The target was an anti-sigmaB factor antagonist from Bacillaceae.

Target sequence: MFLYELAKNGQNVDVYFKGDLDIEATEAMEAMFQEIRCFHTVSFDLSAVPFVDSTGIGLLVHFIDALKEDGKQVMIFGIQPEVNEVFRIVQLEEILGVPMFCQSRGDQLE

Starting nanobody, numbered sequentially along the chain: QVQLQESGGGLVQAGGSLRLSCAASGNTSRILMFGWYRQAPGKERELVASIDIILNGNYADSVKGRFTISRDNAKNTVYLQMNSLKPEDTAVYYCAAVDFYTALESGFSPGAFNYWGQGTQVTVSS

In silico complex, binder last:
């Protein structure tokens, strides 16, 4: 089961994902995308995402591309070591062109 | 748009080996999956092997153990190493790819490839 929670602050939104990022995340990510379209800065937190497959990569790329096309600033935090290895193999940071961090947003910005 | 260009085809004796390459150019950063298809005279095009962006490969039963697909994400190039070739492997081999957008629209359906190369002839003589 894949879920998201939002923390809204003015023009900024933090999106906290929970669960495996795979094909089952599709509907949740579609709903998340519609809900966050009014924000200028979007931070995704993956600290509760222990697994990602090629479908999950596709979902991330699709929705982050759409957010960037809308002129939004996007960042990714909390990437777990196993997931980071997949992101490295894919070269996801180069594909997406957004800042990506293993530390949580609070830790990175403190 | 993505353009695919195959190379490495040719004539080889049965039992021999060939390595096909497929170079992707254009807007290539969004390719989820590559595939190799083949079409022999009088037959329908068939999937031979596919490989996704995290390097998981799949093979048709007829080529398992003889063919190996590999992918270099940094170069946007996919390879098909074909060993122990048989006359039945004679066909035009096509490189195919699908981007993330098309894959999502199809519900990540296997075989929903939207980019195709022009093909390279492989002929295996007995």
């Amino acid at each position: 089961m894949f879920l998201y929670e939002l923390a809204k602050n003015g023009q900024n939104v933090d999106v906290y994902f929970k669960g495996d990022l795979d094909i089952e995340a599709t509907e949740a990510m579609e709903a998340m995308f519609q809900e966050i379209r009014c924000f200028h800065t979007v931070s995704f937190d993956l600290s509760a995402v222990p697994f990602v497959d090629s479908t999950g990569i596709g979902l991330l790329v699709h929705f982050i591309d759409a957010l960037k096309e809308d002129g939004k600033q996007v960042m990714i935090f909390g990437i777990q070591p196993e997931v980071n290895e997949v992101f490295r193999i894919v070269q996801l940071e180069e594909i997406l062109g957004v800042p990506m961090f293993c530390q949580s947003r609070g830790d990175q910005l403190e | 748009q993505v353009q695919l260009q195959e190379s490495g085809g040719g004539l080889v004796q049965a039992g021999g080996s060939l390595r096909l390459s497929c170079a992707a150019s254009g807007n290539t950063s969004r390719i989820l999956m590559f595939g190799w298809y083949r079409q022999a005279p009088g037959k329908e095009r068939e999937l031979v092997a596919s490989i996704d962006i995290i390097l998981n490969g799949n093979y048709a039963d007829s080529v398992k153990g003889r063919f190996t697909i590999s992918r270099d994400n940094a170069k946007n190039t996919v390879y098909l190493q074909m060993n122990s070739l048989k006359p039945e492997d004679t066909a035009v081999y096509y490189c195919a790819a699908v981007d993330f957008y098309t894959a999502l629209e199809s519900g990540f359906s296997p075989g929903a490839f939207n980019y195709w190369g022009q093909g390279t002839q492989v002929t295996v003589s007995s």

All structures and binding outcomes described here were computed, not measured.

## Design 1: positions 30 and 32

Changing arginine 30 to isoleucine and leucine 32 to isoleucine, both in the binder's CDR1, was predicted to be neutral. Arg30 had formed a salt bridge with target Asp65 and a hydrogen bond to the backbone of target Ile95. Ile30 could make neither, but kept the nonpolar contact with target Val61 and Ile95. Leu32 had rested against target Ser54, whereas Ile32 only grazed Ser54 and Gly58. New hydrogen bonds from the binder's framework residue Asn73 to target Val90 and Gln91 may have offset the losses. The starting nanobody remained the running best.

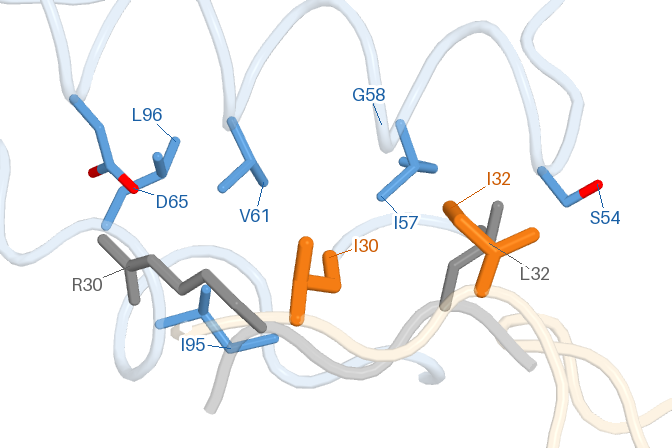
Arginine 30 and leucine 32 to isoleucine near target Ser54, Val61, Asp65 and Ile95, with old side chains gray, new ones orange and target residues blue. Here and below, any dashes link polar atoms that lie close in one sampled model; the text follows the consensus of the predictions, so the two can differ.

## Design 2: positions 100 and 104

Phenylalanine 100 to leucine and leucine 104 to glutamine, both in CDR3, gave a much poorer predicted binder. Phe100 had lain across target Ile57, Gly58 and Val61, and Leu104 against target His62. The variant could not be placed reliably on the target, so its contacts were unknown. Shrinking one hydrophobic side chain and making the other polar probably weakened the loop's hold on this helix.

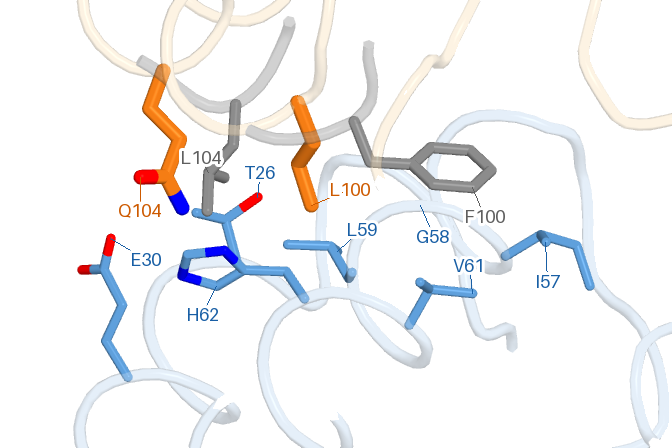
Phenylalanine 100 to leucine and leucine 104 to glutamine, with target Ile57, Gly58, Val61 and His62.

## Design 3: positions 108 and 114

With phenylalanine 108 changed to leucine and asparagine 114 to aspartate, again in CDR3, predicted affinity decreased. The ring of Phe108 had covered target Ile23, Thr55 and Leu59, while Asn114 had made no lasting contact. No dependable binding mode emerged. Leucine may have been too small for that patch, although the added negative charge could also have contributed.

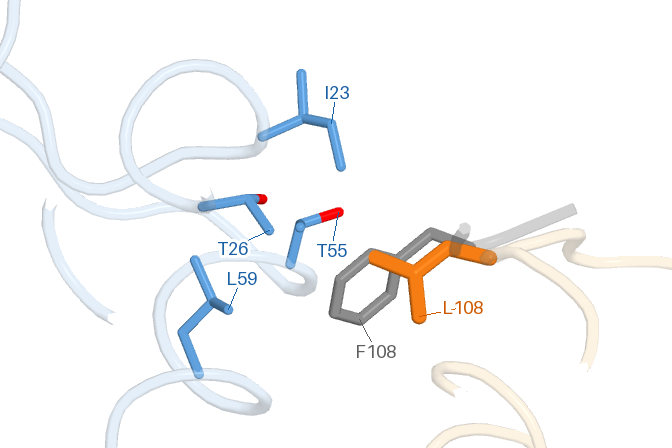
Phenylalanine 108 to leucine, with target Ile23, Thr55 and Leu59.

## Design 4: positions 55 and 100

This design combined leucine 55 to alanine in CDR2 with phenylalanine 100 to tryptophan, and it ranked lower. Leu55 had leaned on target Ile89, which alanine's single methyl group would struggle to reach. Tryptophan kept position 100 aromatic, but might have been too bulky beside target Ile57, Gly58 and Val61. The modelled complex was too uncertain to tell these explanations apart.

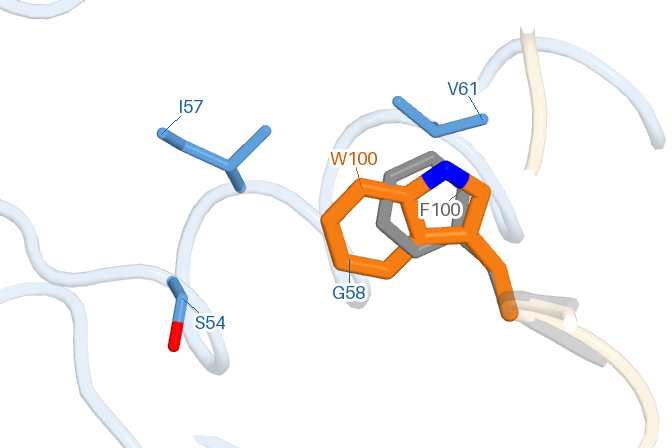
Phenylalanine 100 to tryptophan, with target Ile57, Gly58 and Val61.

## Design 5: positions 53 and 54

Isoleucine 53 to glutamine and isoleucine 54 to asparagine, neighbors in CDR2, were together predicted to be strongly deleterious. The binder's Ile53 had touched target Ser54 and Val90, and its Ile54 had touched target Asp53 and Ser54. The variant's position on the target was unresolved. Although some of those partners were polar, the isoleucines probably offered a close nonpolar fit that amides, which are costly to bury, could not replace.

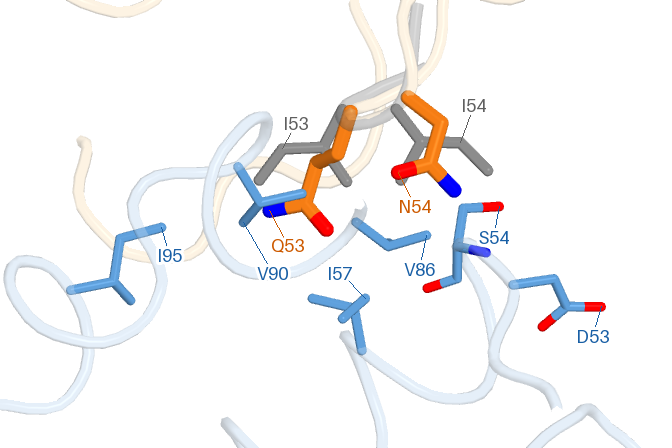
Isoleucine 53 to glutamine and isoleucine 54 to asparagine, laid onto the earlier design's pose, with target Asp53, Ser54 and Val90.

## Design 6: positions 32 and 100

Predicted affinity fell sharply when leucine 32 was changed to glutamine and phenylalanine 100 to arginine. Leu32 had met target Ser54, and Phe100 the largely nonpolar surface of target Ile57, Gly58 and Val61. There was no trustworthy structure for the new complex. A charged arginine seemed a poor match for that surface, but its effect could not be separated from the glutamine's.

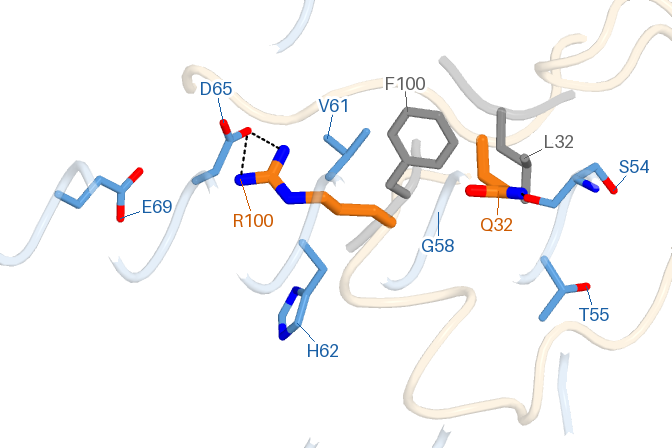
Leucine 32 to glutamine and phenylalanine 100 to arginine, with target Ser54, Gly58, Val61 and Asp65.

## Design 7: positions 32 and 100

Leucine 32 to glycine, paired with phenylalanine 100 to tyrosine, ranked far lower. Glycine removed the side chain that had reached target Ser54 and may have loosened CDR1. Tyrosine added only a hydroxyl, but that group might have lacked a partner near target Ile57 and Val61. With the docking uncertain, either change could have been responsible.

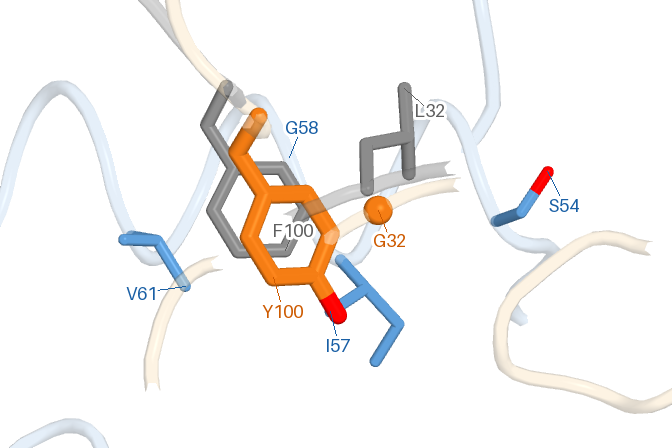
Leucine 32 to glycine and phenylalanine 100 to tyrosine, with target Ser54, Ile57, Gly58 and Val61.

## Design 8: positions 54 and 108

Changing isoleucine 54 to leucine and phenylalanine 108 to leucine was expected to hurt. The binder's Ile54 had sat against target Asp53 and Ser54, and Phe108 against target Ile23, Thr55 and Leu59. The variant found no convincing placement. Both changes preserved hydrophobicity, so shape or size probably mattered. Leu108 had also appeared in design 3, making the lost ring a suspect, though it was never tested alone.

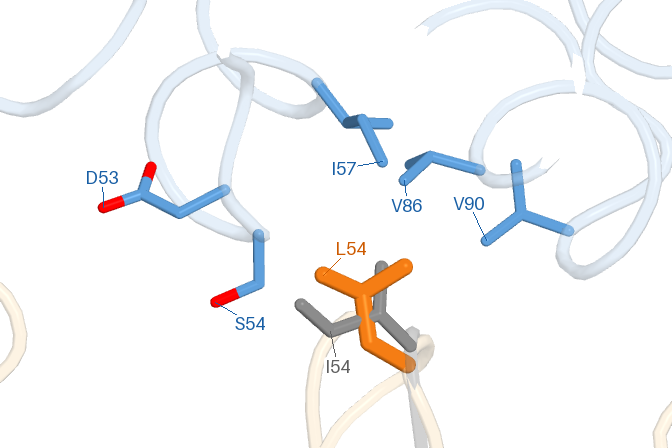
Isoleucine 54 to leucine, with target Asp53, Ser54, Val86 and Val90.

## Design 9: positions 32 and 104

Leucine 32 to histidine and leucine 104 to phenylalanine produced a much better predicted binder. Where Leu32 had simply touched target Ser54, His32 hydrogen bonded to its backbone. Leu104 had reached only target His62, but the broader Phe104 spread across Leu59, His62 and Phe63, plausibly burying more hydrophobic surface.

Elsewhere in the binder, Phe108 gained contact with target Gly58, Arg30 lost contact with target Val61, and Tyr101 gave up its contact with target His62 and its hydrogen bond to Asp65. The gains apparently outweighed these losses, though neither change could be credited alone. This design became the running best.

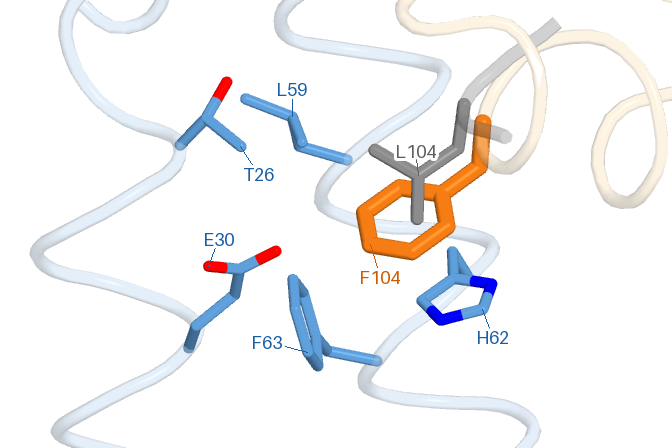
Leucine 104 to phenylalanine, with target Leu59, His62 and Phe63.

## Design 10: positions 101 and 104

Tyrosine 101 to serine and phenylalanine 104 to glutamine ranked far below the running best. Neither Tyr101 nor Ser101 engaged the target consistently. Gln104 still touched target His62, but lost the contacts Phe104 had made with Leu59 and Phe63. That pointed to the hydrophobic patch as the likelier cause, although Tyr101 might also have supported the shape of CDR3.

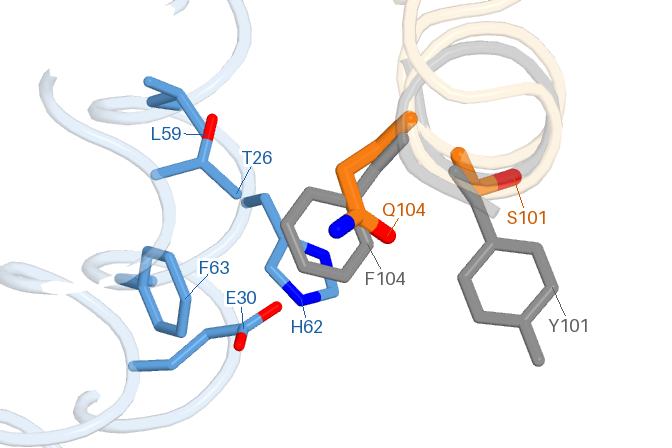
Tyrosine 101 to serine and phenylalanine 104 to glutamine, with target Leu59, His62 and Phe63.

## Design 11: positions 53 and 107

Isoleucine 53 to phenylalanine, together with glycine 107 to glutamate in CDR3, was expected to hurt badly. In the running best, Ile53 had nestled against target Ile57 and Val90, and Gly107 had just brushed target Ile23. The new contacts could not be established. A phenyl ring may have crowded the first site, while glutamate would have restricted the loop's backbone and put a charge near a nonpolar residue.

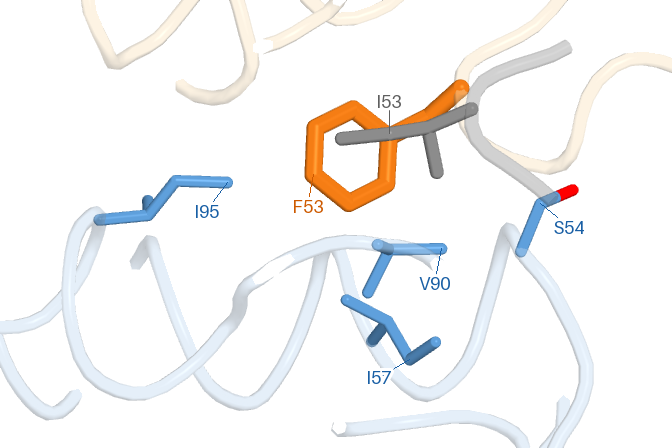
Isoleucine 53 to phenylalanine, with target Ser54, Ile57 and Val90.

## Design 12: positions 104 and 108

Changing phenylalanine 104 to arginine and phenylalanine 108 to serine made a far poorer predicted binder, for which no reliable complex was obtained. Phe104 had covered target Leu59, His62 and Phe63, and Phe108 had covered target Ile23, Thr55, Gly58 and Leu59. Trading both rings for a charged side chain and a small polar one probably left this hydrophobic area without a suitable partner.

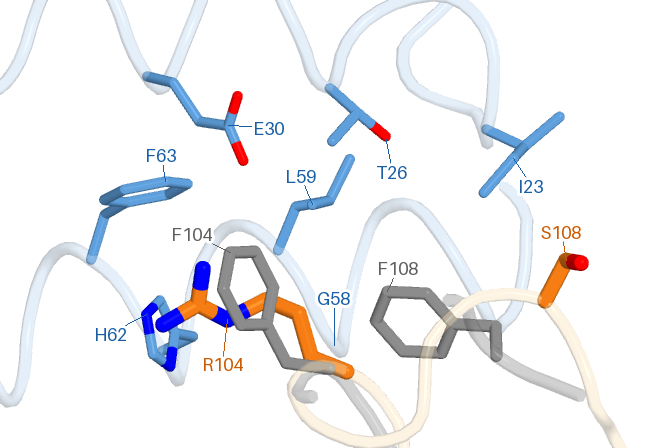
Phenylalanine 104 to arginine and phenylalanine 108 to serine, laid onto the earlier design's pose, with target Ile23, Leu59, His62 and Phe63.

## Design 13: positions 30 and 101

Arginine 30 to glutamate and tyrosine 101 to tryptophan caused a large decrease in predicted affinity and left the binding mode in doubt. Arg30 had paired with target Asp65 and hydrogen bonded to the backbone of target Ile95. Design 1 had tolerated losing those bonds, so repulsion between Glu30 and target Asp65 was a more plausible explanation than their loss alone. Tyr101 had been making no persistent contact, but the larger tryptophan could have introduced a clash.

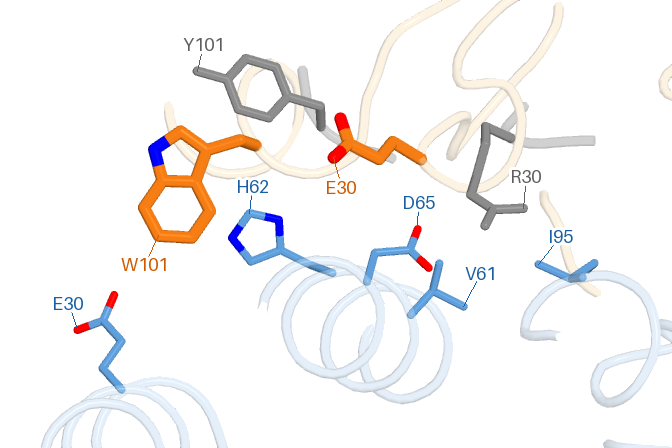
Arginine 30 to glutamate and tyrosine 101 to tryptophan, with target His62, Asp65 and Ile95.

## Design 14: positions 33 and 111

Methionine 33 to arginine in CDR1 and glycine 111 to aspartate in CDR3 were jointly predicted to be beneficial. Neither position held a stable contact with the target before or after. The binder's Phe100 picked up contact with target Ile95, while Arg30 stopped resting against that residue. These small shifts did not clearly explain the gain, which may have come from an effect on the binder's own loops. Both changes were carried forward in the new running best.

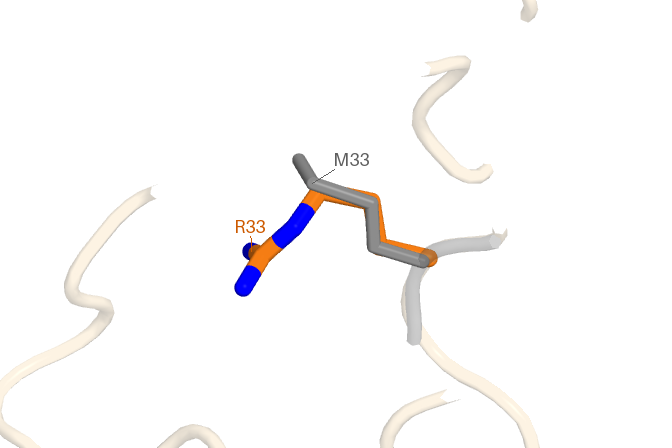
Methionine 33 to arginine, with no target residue close enough to be drawn.

## Design 15: positions 53 and 104

The design with isoleucine 53 to methionine and phenylalanine 104 to arginine ranked much lower. Ile53 had fitted against target Ser54, Ile57 and Val90, and Phe104 against target Leu59, His62 and Phe63. No credible arrangement was found for the variant. As in design 12, arginine probably suited the latter patch poorly, which made the longer, more flexible methionine hard to judge.

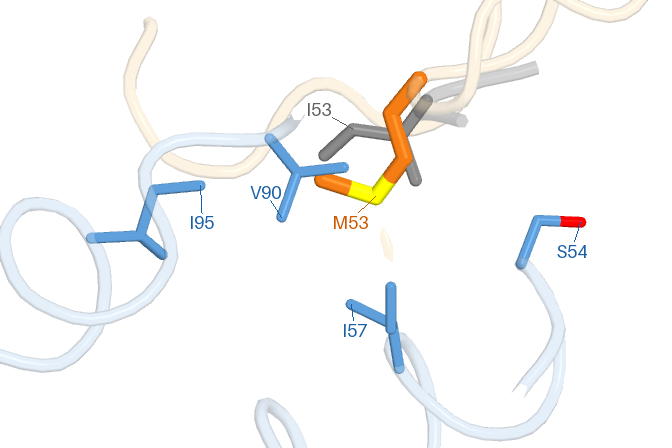
Isoleucine 53 to methionine, with target Ser54, Ile57 and Val90.

## Design 16: positions 29 and 53

Predicted affinity increased with serine 29 to valine in CDR1 and isoleucine 53 to proline. Ser29 had only skimmed target Ile95, and Val29 made no regular contact, though neighboring Arg30 settled back against that target residue. Pro53 kept the contacts with target Ser54 and Val90 but lost the one with Ile57. The contacts alone did not account for the improvement. Proline may have stiffened CDR2 in a favorable shape, or valine may have adjusted CDR1. This became the running best.

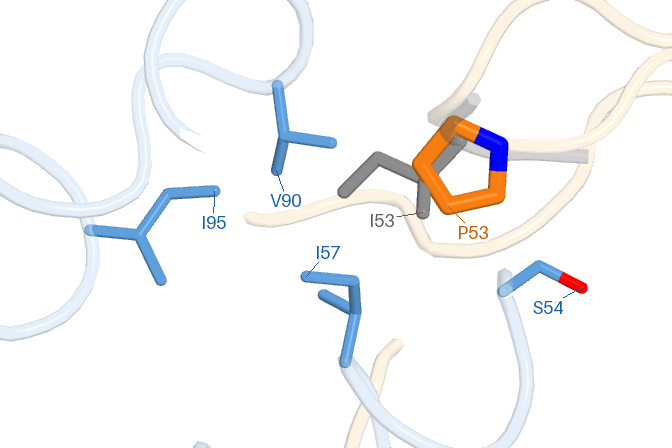
Isoleucine 53 to proline, with target Ser54, Ile57 and Val90.

## Design 17: positions 53 and 108

Proline 53 to leucine and phenylalanine 108 to aspartate were predicted to be highly deleterious together. Pro53 had sat against target Ser54 and Val90, and Phe108 against target Thr55, Gly58 and Leu59. The prediction did not settle on a clear complex. Leucine gave up proline's backbone restraint, and aspartate put a negative charge where a ring had covered mostly nonpolar surface. Either could have driven the decline.

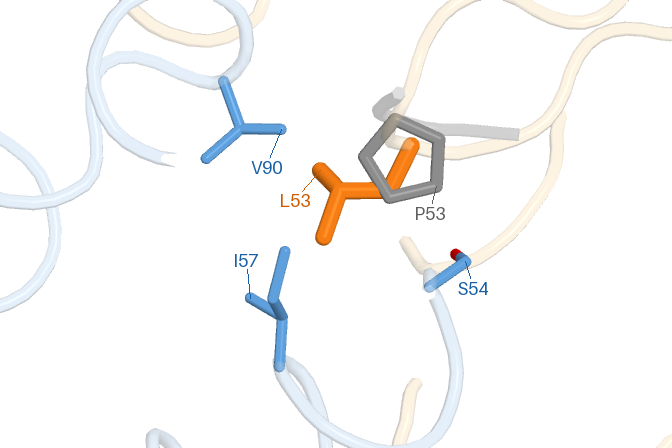
Proline 53 to leucine, with target Ser54, Ile57 and Val90.

## What the predictions favored

Design 16 was the overall best, a much better predicted binder than the starting nanobody, with a confidently modelled interface. It carried Val29, His32, Arg33, Pro53, Phe104 and Asp111.

Final sequence: QVQLQESGGGLVQAGGSLRLSCAASGNTVRIHRFGWYRQAPGKERELVASIDPILNGNYADSVKGRFTISRDNAKNTVYLQMNSLKPEDTAVYYCAAVDFYTAFESGFSPDAFNYWGQGTQVTVSS

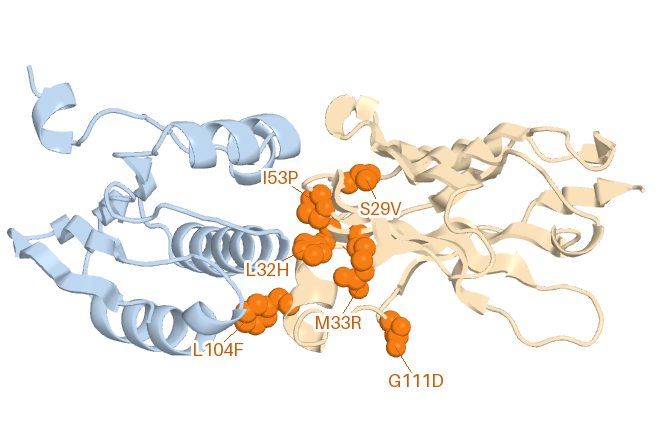
The whole final complex, with the target pale blue, the binder pale orange and side chains that differ from the start shown as orange spheres.

The predictions favored three CDR3 phenylalanines along the target helix that includes Gly58 and His62. Phe100 covered target Ile57, Gly58, Val61 and Ile95; Phe104 covered target Leu59, His62 and Phe63; and Phe108 covered target Thr55, Gly58 and Leu59. Every design that replaced one ranked lower, even with tyrosine or tryptophan at position 100. Changes always came in pairs, however, so individual preferences remained inferences.

Around target Ser54, the predictions favored hydrogen bonding from the binder's His32 and Asp52, alongside nonpolar CDR2 side chains: a compact Pro53 against target Val90, Ile54 against target Asp53, Val86 and Val90, and Leu55 against target Ile89. Framework residues Asn73 and Ala74 added backbone-mediated hydrogen bonds to target Ile89 and Gln91. Arg30 complemented target Asp65, although a design with isoleucine there was predicted to be neutral. Val29, Arg33 and Asp111 came with predicted gains but had no clear interface role.

The predictions argued against a negative charge facing target Asp65, polar or bulky replacements at binder position 53, and smaller, polar or charged side chains in place of the three CDR3 phenylalanines.